# A helical minibinder against a LytTR-type domain

The target is a bacterial HTH LytTR-type domain-containing protein, or possibly one domain of it: MKVGINIDRSVEEVEVLITAQEQSRTVNALYEHIVEFDKKSLETLTAYRDDIAKIVNVTDVFRIYMGNQKVYIQTHQGEYAIRYRLYELEAALDKKQFLRISNSEIINVKKIRDIDLSLIGRICIRFEDNTQTYVSRRYIPKIKKSLGI

The starting design is a minibinder of 93 residues: NEEKLEKAMELLAKLAREFVKALKKKGEKPTFKVVFLAFRHDAADEYGIYLEDLDKIAEKIEKNPEILKKLDEHLENEEIKEFLEELLKIIKQ

Structure prediction before any mutation:
């Protein structure tokens, strides 16, 4: 694969052109990586508590989890309900800051206080607010890779 | 489902024994909340048990602080069989 940079001061934004003999599986994979790199992440959530709607910055969210058939977020101000599904949030949130740790929970890595590995084969995530959660066994290999542990 | 319940109880027994041993070694008090929190995600992911059903069990226990205290005491005393028997009574109600 040949890669080059062409500076053209007349363009308004970065342009990417993939030139190939055919639209192969490799070309499609490269296209998808470039689209994902350019994708704008969700910055705010509409959150509900006591019939009041509030705009919450995603950076203030510790955890996003399913409970009692609703999706909740945990913040310093407590728990709120949201009208997003976990898979929608997994796709829309910055994957470098938000990690899915089970079928039922996404966490914000920027809000982790520490990670307790004292139980062999287990990962306990402890948050700044003294709450904690465990990575499900199914997700442990992925989380170890993502967090470099 | 009886097969799923049996597998889930085996998982819970294993987790309870592991957590009690590890937490006591660290000088920390084992509790139902900690053991159940780890069990909850594994049970849902591995055996397809709905989190809603698990959350209902947790709610029953939370509404009965005397039961919660009894469960915590069984874990602290390393009485894992008694812990499971008490929890099973609540599940089968």
């Amino acid at each position: 694969m040949k890669v080059g940079i062409n500076i053209d001061r007349s363009v308004e934004e970065v342009e990417v052109l993939i030139t190939a003999q055919e639209q192969s599986r490799t070309v499609n994979a490269l296209y998808e990586h470039i689209v994902e790199f350019d994708k704008k992440s969700l910055e705010t959530l509409t959150a509900y508590r006591d019939d009041i709607a509030k705009i919450v910055n995603v950076t203030d969210v510790f955890r996003i989890y399913m409970g009692n058939q609703k999706v909740y977020i945990q913040t310093h101000q407590g728990e709120y309900a949201i009208r997003y599904r976990l898979y929608e949030l997994e796709a829309a949130l910055d994957k470098k800051q938000f990690l899915r740790i089970s079928n039922s929970e996404i966490i914000n890595v920027k809000k982790i206080r520490d990670i307790d590995l004292s139980l062999i084969g287990r990962i306990c995530i402890r948050f700044e607010d003294n709450t904690q959660t465990y990575v499900s066994r199914r997700y442990i290999p992925k989380i170890k890779k993502s967090l470099g542990i | 489902n009886e097969e799923k319940l049996e597998k889930a109880m085996e998982l819970l027994a294993k987790l309870a024994r592991e957590f009690v041993k590890a937490l006591k070694k660290k000088g920390e008090k084992p509790t139902f909340k900690v053991v159940f929190l780890a069990f909850r995600h594994d049970a849902a992911d591995e055996y397809g048990i709905y989190l809603e059903d698990l959350d209902k069990i947790a709610e029953k226990i939370e509404k009965n602080p005397e039961i919660l205290k009894k469960l915590d005491e069984h874990l602290e005393n390393e009485e894992i069989k008694e812990f499971l028997e008490e929890l099973l009574k609540i599940i089968k109600q």

All structures and outcomes described here are computed predictions, untested by experiment.

The site on the target spans strands, loops and a helix. The binder's first helix lays F19 against target L119 and Y134. Its second helix sets L37 and A38 against target Q132 and Y134, then presents a polar stretch: H41 hydrogen-bonds to target S102 and E105, D42 forms salt bridges with target R122 and R137, and D45 reaches target N103 and S136. From the third helix, L51 rests on target S104.

## The polar centre and its flanks

The first design substitutes arginine for the binder's H41. Owing to H41R, the complex is predicted to weaken. Histidine lies among target S102, E105 and S136, whereas the arginine variant has no reliably modelled position on the target. A positive charge might seem a good partner for E105, but the longer side chain probably does not fit this space. The starting design remains the running best.

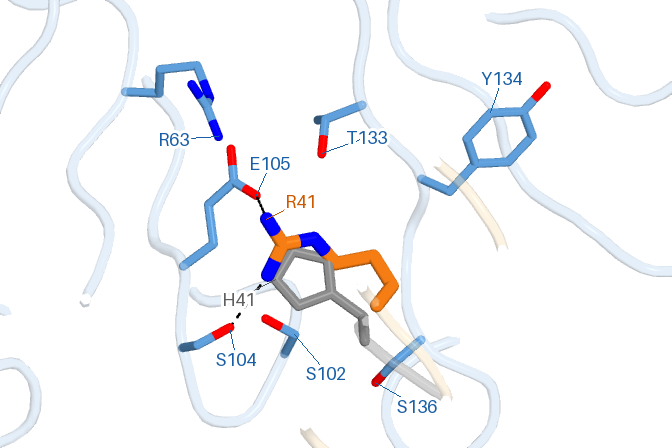
H41R is shown near target S102, E105 and S136, with the old side chain in gray, the new one in orange and target residues in blue. Throughout, dashed lines are the polar contacts of just the one model drawn; the text follows the consensus of the predictions, so the two can differ.

With E18Y in place on the first helix, predicted binding is stronger than for the running best. The glutamate makes no lasting contact with the target, while the tyrosine hydrogen-bonds to the backbone of target I120. Its long, rigid side chain appears to extend the interface along the loop that binder F19 already touches. E18Y is carried forward.

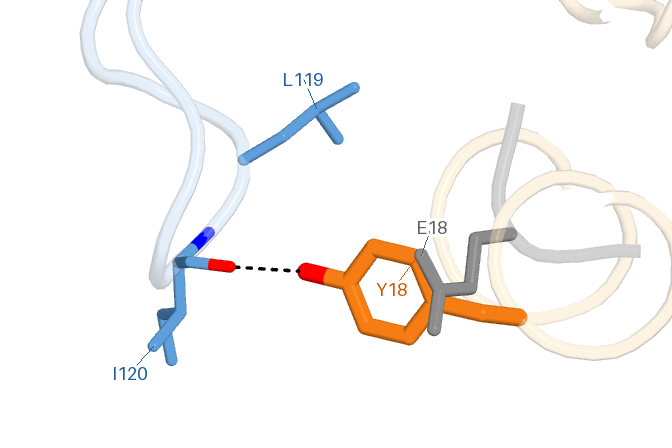
E18Y is shown beside target L119 and I120.

The L51S substitution, on the third helix, is expected to hurt binding. Leucine rests against target S104, and the shorter serine keeps no consistent contact. Elsewhere, binder Y18 settles against target R122 and binder D45 gains contacts with target N103 and Y139, but these apparently do not compensate. Even opposite a polar residue, a nonpolar side chain can be useful for the surface it covers. L51 stays.

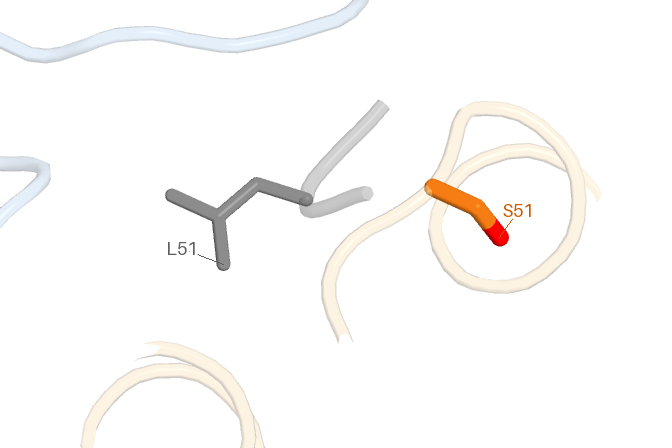
L51S is shown with the old binder laid onto the new pose and no target residue close enough to be drawn.

## Around target Y134 and S136

When F19W and A38E are introduced together, the modelled complex is far weaker. In the running best, binder F19 lies against target L119, R122 and Y134, and binder A38 also meets Y134. After the substitutions, no dependable arrangement of the complex emerges. Tryptophan may overfill this patch, or glutamate may force a charge into a space suited to a methyl group. The effects cannot be separated, and neither substitution is kept.

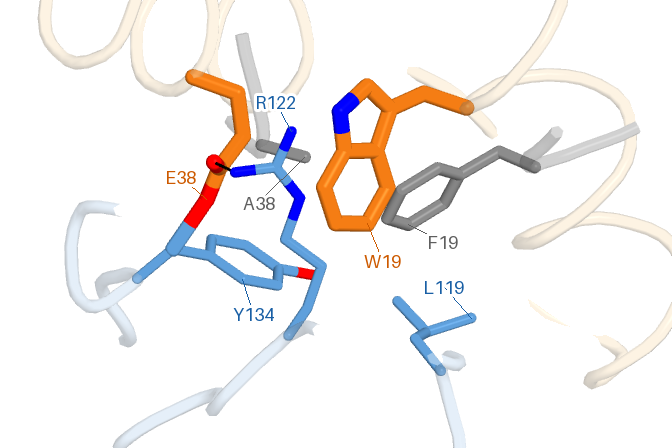
F19W and A38E are shown with target L119, R122 and Y134.

Predicted binding after L11I and D45E is worse than that of the running best. Binder L11 only grazes target R137, and isoleucine loses that touch. At position 45, glutamate preserves the hydrogen bonds to target S136 and the N103 backbone, but gives up the packing against target S102 and a backbone hydrogen bond to target R138. The extra methylene may spoil a close fit, although this design does not isolate it from L11I. Both are dropped.

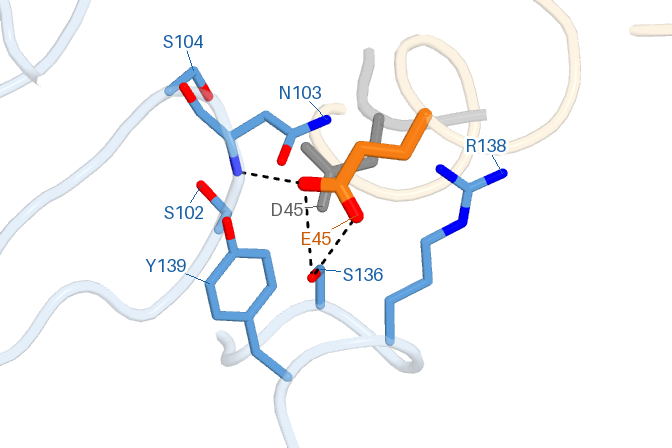
D45E is shown among target S102, N103, S136 and R138.

The next design tries L37T, and computed binding drops. Leucine on the second helix covers target Q132 and Y134, while threonine just brushes Y134. Binder D42 also loses its packing and salt bridge with target R137, though new contacts appear with target M66 and R122. A shorter, more polar side chain probably covers this strand surface less well, and threonine's branching near the backbone is generally less comfortable in a helix. L37 is retained.

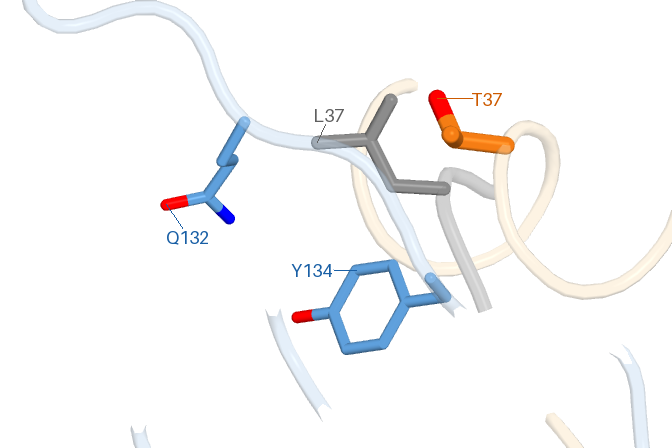
L37T is shown opposite target Q132 and Y134.

H41R now returns, this time in the binder that carries Y18. Owing to this substitution, the predicted complex weakens greatly. Here the histidine fits against target S102, E105 and S136 and hydrogen-bonds to E105 and the backbone of target Y134. With arginine, the binder again cannot be placed with confidence, so the added contact on the first helix does not rescue it. The running best is unchanged.

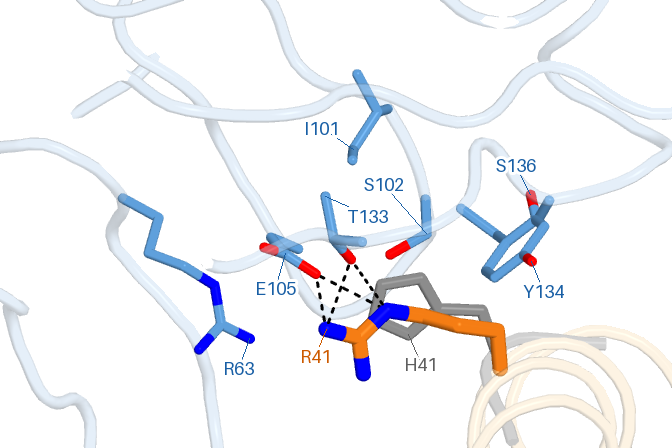
H41R is shown with target I101, S102, E105, Y134 and S136.

With H41F in place, modelled binding is far weaker than for the running best. Phenylalanine keeps a flat ring but has no nitrogen with which to hydrogen-bond to target E105 or the Y134 backbone, and this variant also lacks a well-defined bound position. Taken with the arginine designs, this suggests that the position needs polar groups at the right distance from the helix. H41F is set aside.

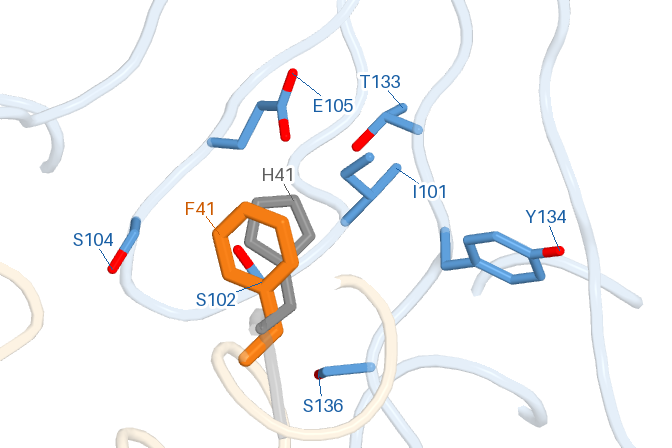
H41F is shown amid target S102, E105, Y134 and S136.

## The fourth helix and the polar centre

The paired substitutions P65E and N77K are predicted to help binding. Both lie on the binder's fourth helix, and neither position makes lasting contact with the target before or after. At the interface, binder H41 gains packing against target I101, but the contacts do not really explain the result. Replacing a proline or redistributing surface charge might steady the binder's fold. Neither substitution can be credited alone, and both are carried forward.

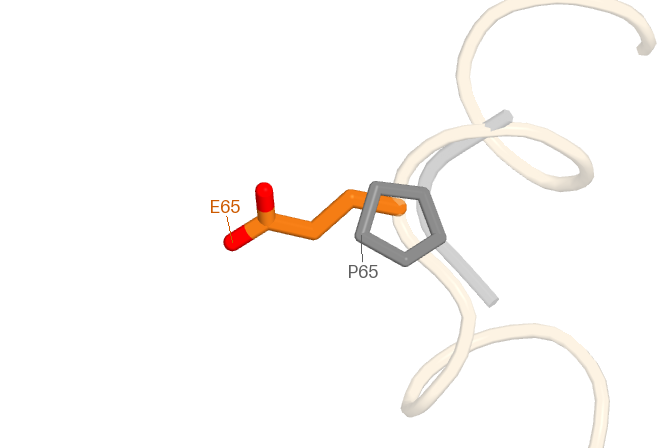
P65E is shown with no target residue near enough to be drawn.

When D45H and L51T are introduced, the complex is expected to be much weaker. Binder D45 nestles against target S102 and N103 and hydrogen-bonds to target S136 and the N103 backbone, while binder L51 covers target S104. With both replaced, the binder's placement becomes uncertain. A bulky ring may not fit where the small carboxylate sits, and threonine may share serine's lack of reach at position 51. Either could be responsible, and both are discarded.

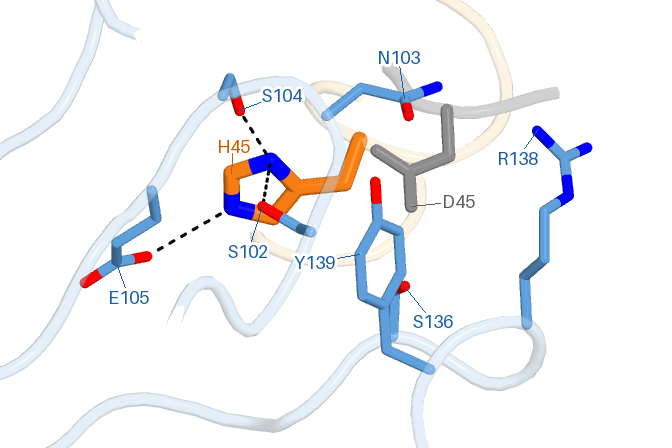
D45H is shown with target S102, N103, S136, R138 and Y139.

Computed binding after D45E alone is far worse than that of the running best. Glutamate still hydrogen-bonds to target S136 and the N103 backbone, but no longer lies against target S102. The disturbance spreads: binder H41 loses target I101, and binder L51 loses target S104. A plausible reading is that the longer side chain keeps its hydrogen bonds by nudging the neighbouring surfaces apart. Conserving charge is not enough, and D45 stays.

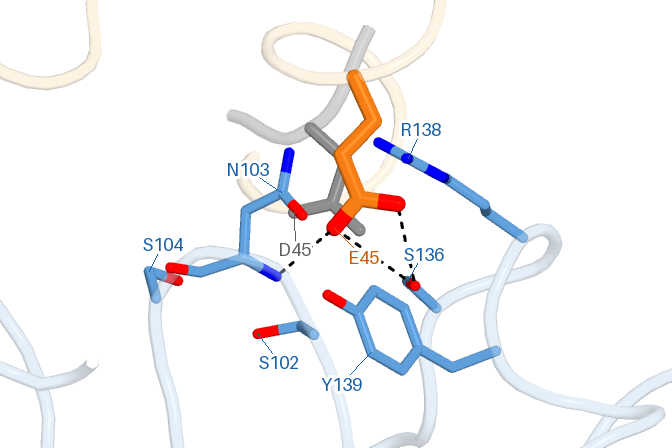
D45E is shown alongside target S102, N103, S104 and S136.

The following design tries H41N, and predicted binding rises. Asparagine retains the hydrogen bonds to target E105 and the Y134 backbone and also bonds to target S102, while giving up packing against I101 and E105. Binder R40 gains a hydrogen bond to target T133, although binder D42 and E46 lose their salt bridges with target R137. A compact amide that both donates and accepts hydrogen bonds seems to suit a space where arginine is too long and phenylalanine too nonpolar. H41N joins the running best.

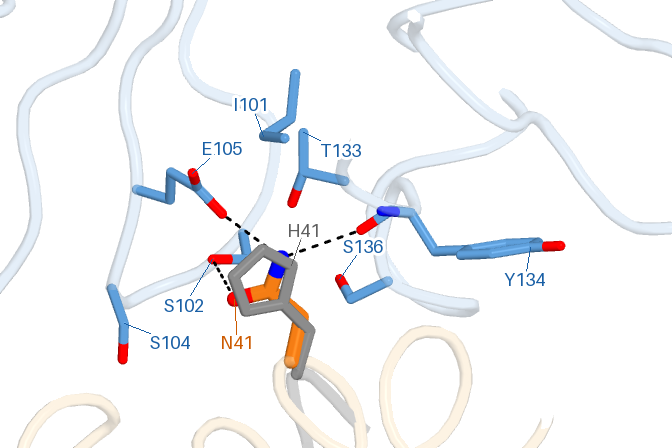
H41N is shown surrounded by target I101, S102, E105, Y134 and S136.

## The loop around target N68

Owing to Y50A, the binder loses an aromatic ring from the loop before its third helix, yet the predicted complex holds about as well as before. Tyrosine lies across target M66, G67 and N68 and hydrogen-bonds to the N68 backbone; alanine touches only N68. Binder R40 loses its bond to target T133, but binder D53 now bonds to N68 and binder D42 regains its salt bridge with target R137. These exchanges may offset one another. The running best keeps Y50.

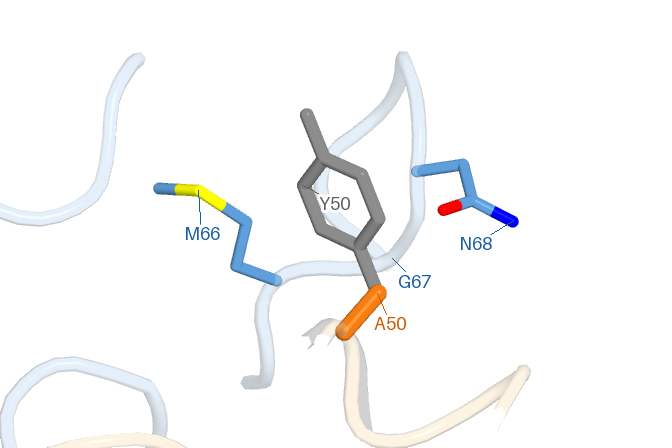
Y50A is shown next to target M66, G67 and N68.

With A44S and Y50L in place, binding is predicted to be weaker than for the running best. On the second helix, serine turns alanine's glancing contact with target S104 into a hydrogen bond. Leucine, however, only skims target N68, and the contacts of binder L23 with target L119 and binder R40 with target T133 disappear. Because alanine is tolerated at position 50, loss of the ring is an incomplete explanation; leucine's shape or the new serine could be at fault. Neither is kept.

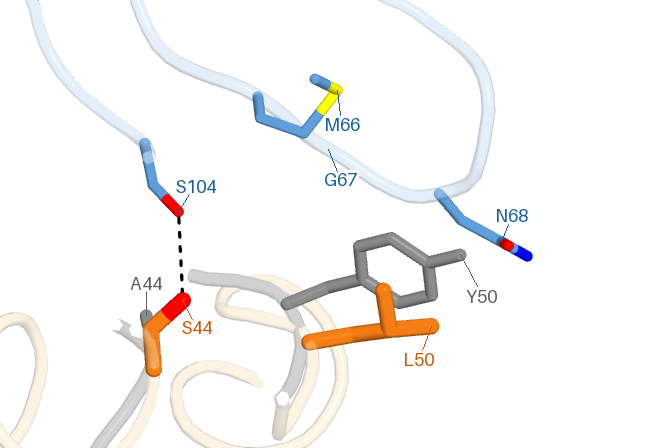
Y50L and A44S are shown with target M66, G67, N68 and S104.

The Y50T substitution is roughly neutral for modelled binding. Threonine lets go of target M66 but stays against G67 and N68 and hydrogen-bonds to N68. Elsewhere, binder L15, K26 and F39 gain packing against target R137, L119 and R122 respectively, while binder L37 and R40 lose contacts along the target strand from Q132 to Y134. The interface seems to adjust to a small polar residue with no net benefit, and the running best stands.

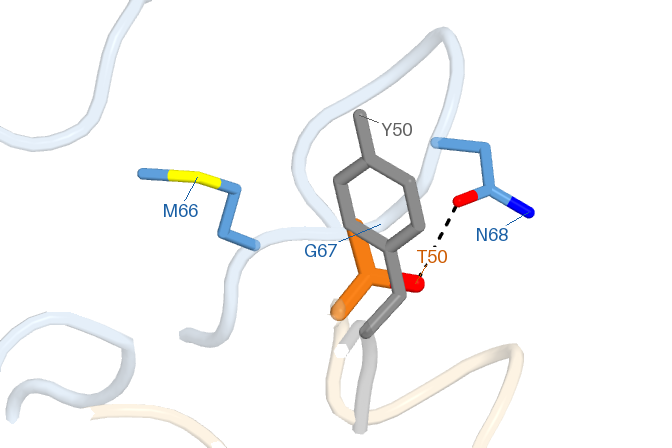
Y50T is shown facing target M66, G67 and N68.

When Y50R is introduced, the computed complex is weaker. Arginine gives up tyrosine's contacts with target M66, G67 and N68 and makes only a faint approach to target Q69. Binder L15, F39 and D42 gain some packing, and R40 again loses target T133, as it does in the neutral designs too. Across the variants at position 50, the tolerated residues remain packed against target N68, which suggests that this contact matters more than aromatic character. Y50 is retained.

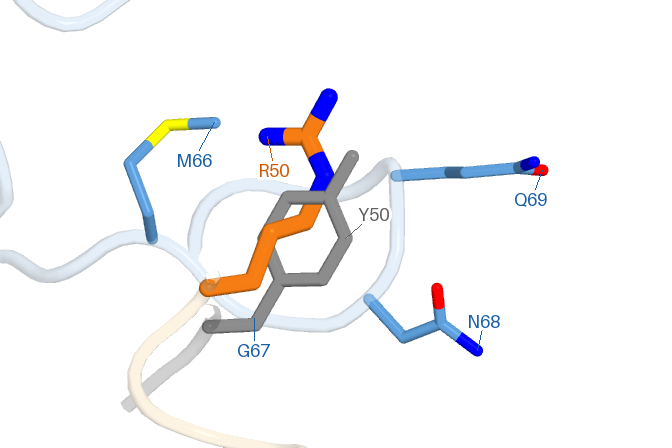
Y50R is shown near target M66, G67, N68 and Q69.

## The interface as a whole

The best design overall carries E18Y, H41N, P65E and N77K. It is predicted to bind far better than the starting design, and its interface is modelled with confidence.

Its sequence is: NEEKLEKAMELLAKLARYFVKALKKKGEKPTFKVVFLAFRNDAADEYGIYLEDLDKIAEKIEKNEEILKKLDEHLEKEEIKEFLEELLKIIKQ

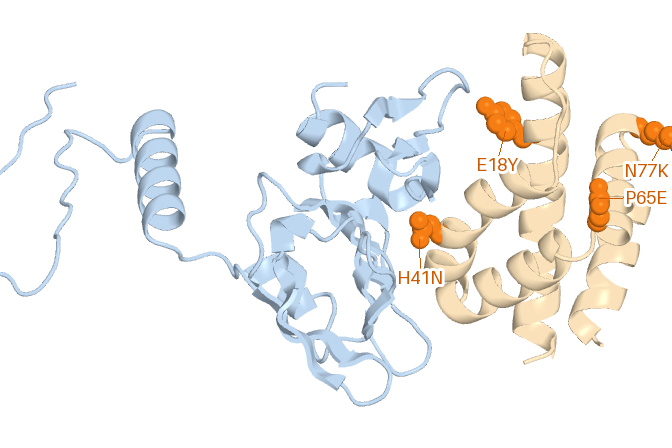
The final complex is shown with the target in pale blue, the binder in pale orange and the side chains of E18Y, H41N, P65E and N77K as orange spheres.

The predictions favor short, hydrogen-bonding side chains at the centre of this interface. Binder position 41 does best with asparagine, facing target S102, E105 and the Y134 backbone, and position 45 with aspartate, facing target N103 and S136. Around that centre they favor nonpolar coverage, with leucine at 37 over target Q132 and Y134 and leucine at 51 over target S104, together with a tyrosine at 18 that reaches the backbone of target I120. Binder F19 and A38 appear worth preserving, and E65 and K77 worth including, though each pair is tested only together. Binder position 50 is more permissive, accepting tyrosine, threonine or alanine, all of which stay against target N68.

The same predictions argue against arginine or phenylalanine at binder position 41, even a slightly longer acid at 45, small polar replacements for the leucines at 37 and 51, arginine at 50, and the combination of added bulk at 19 with charge at 38.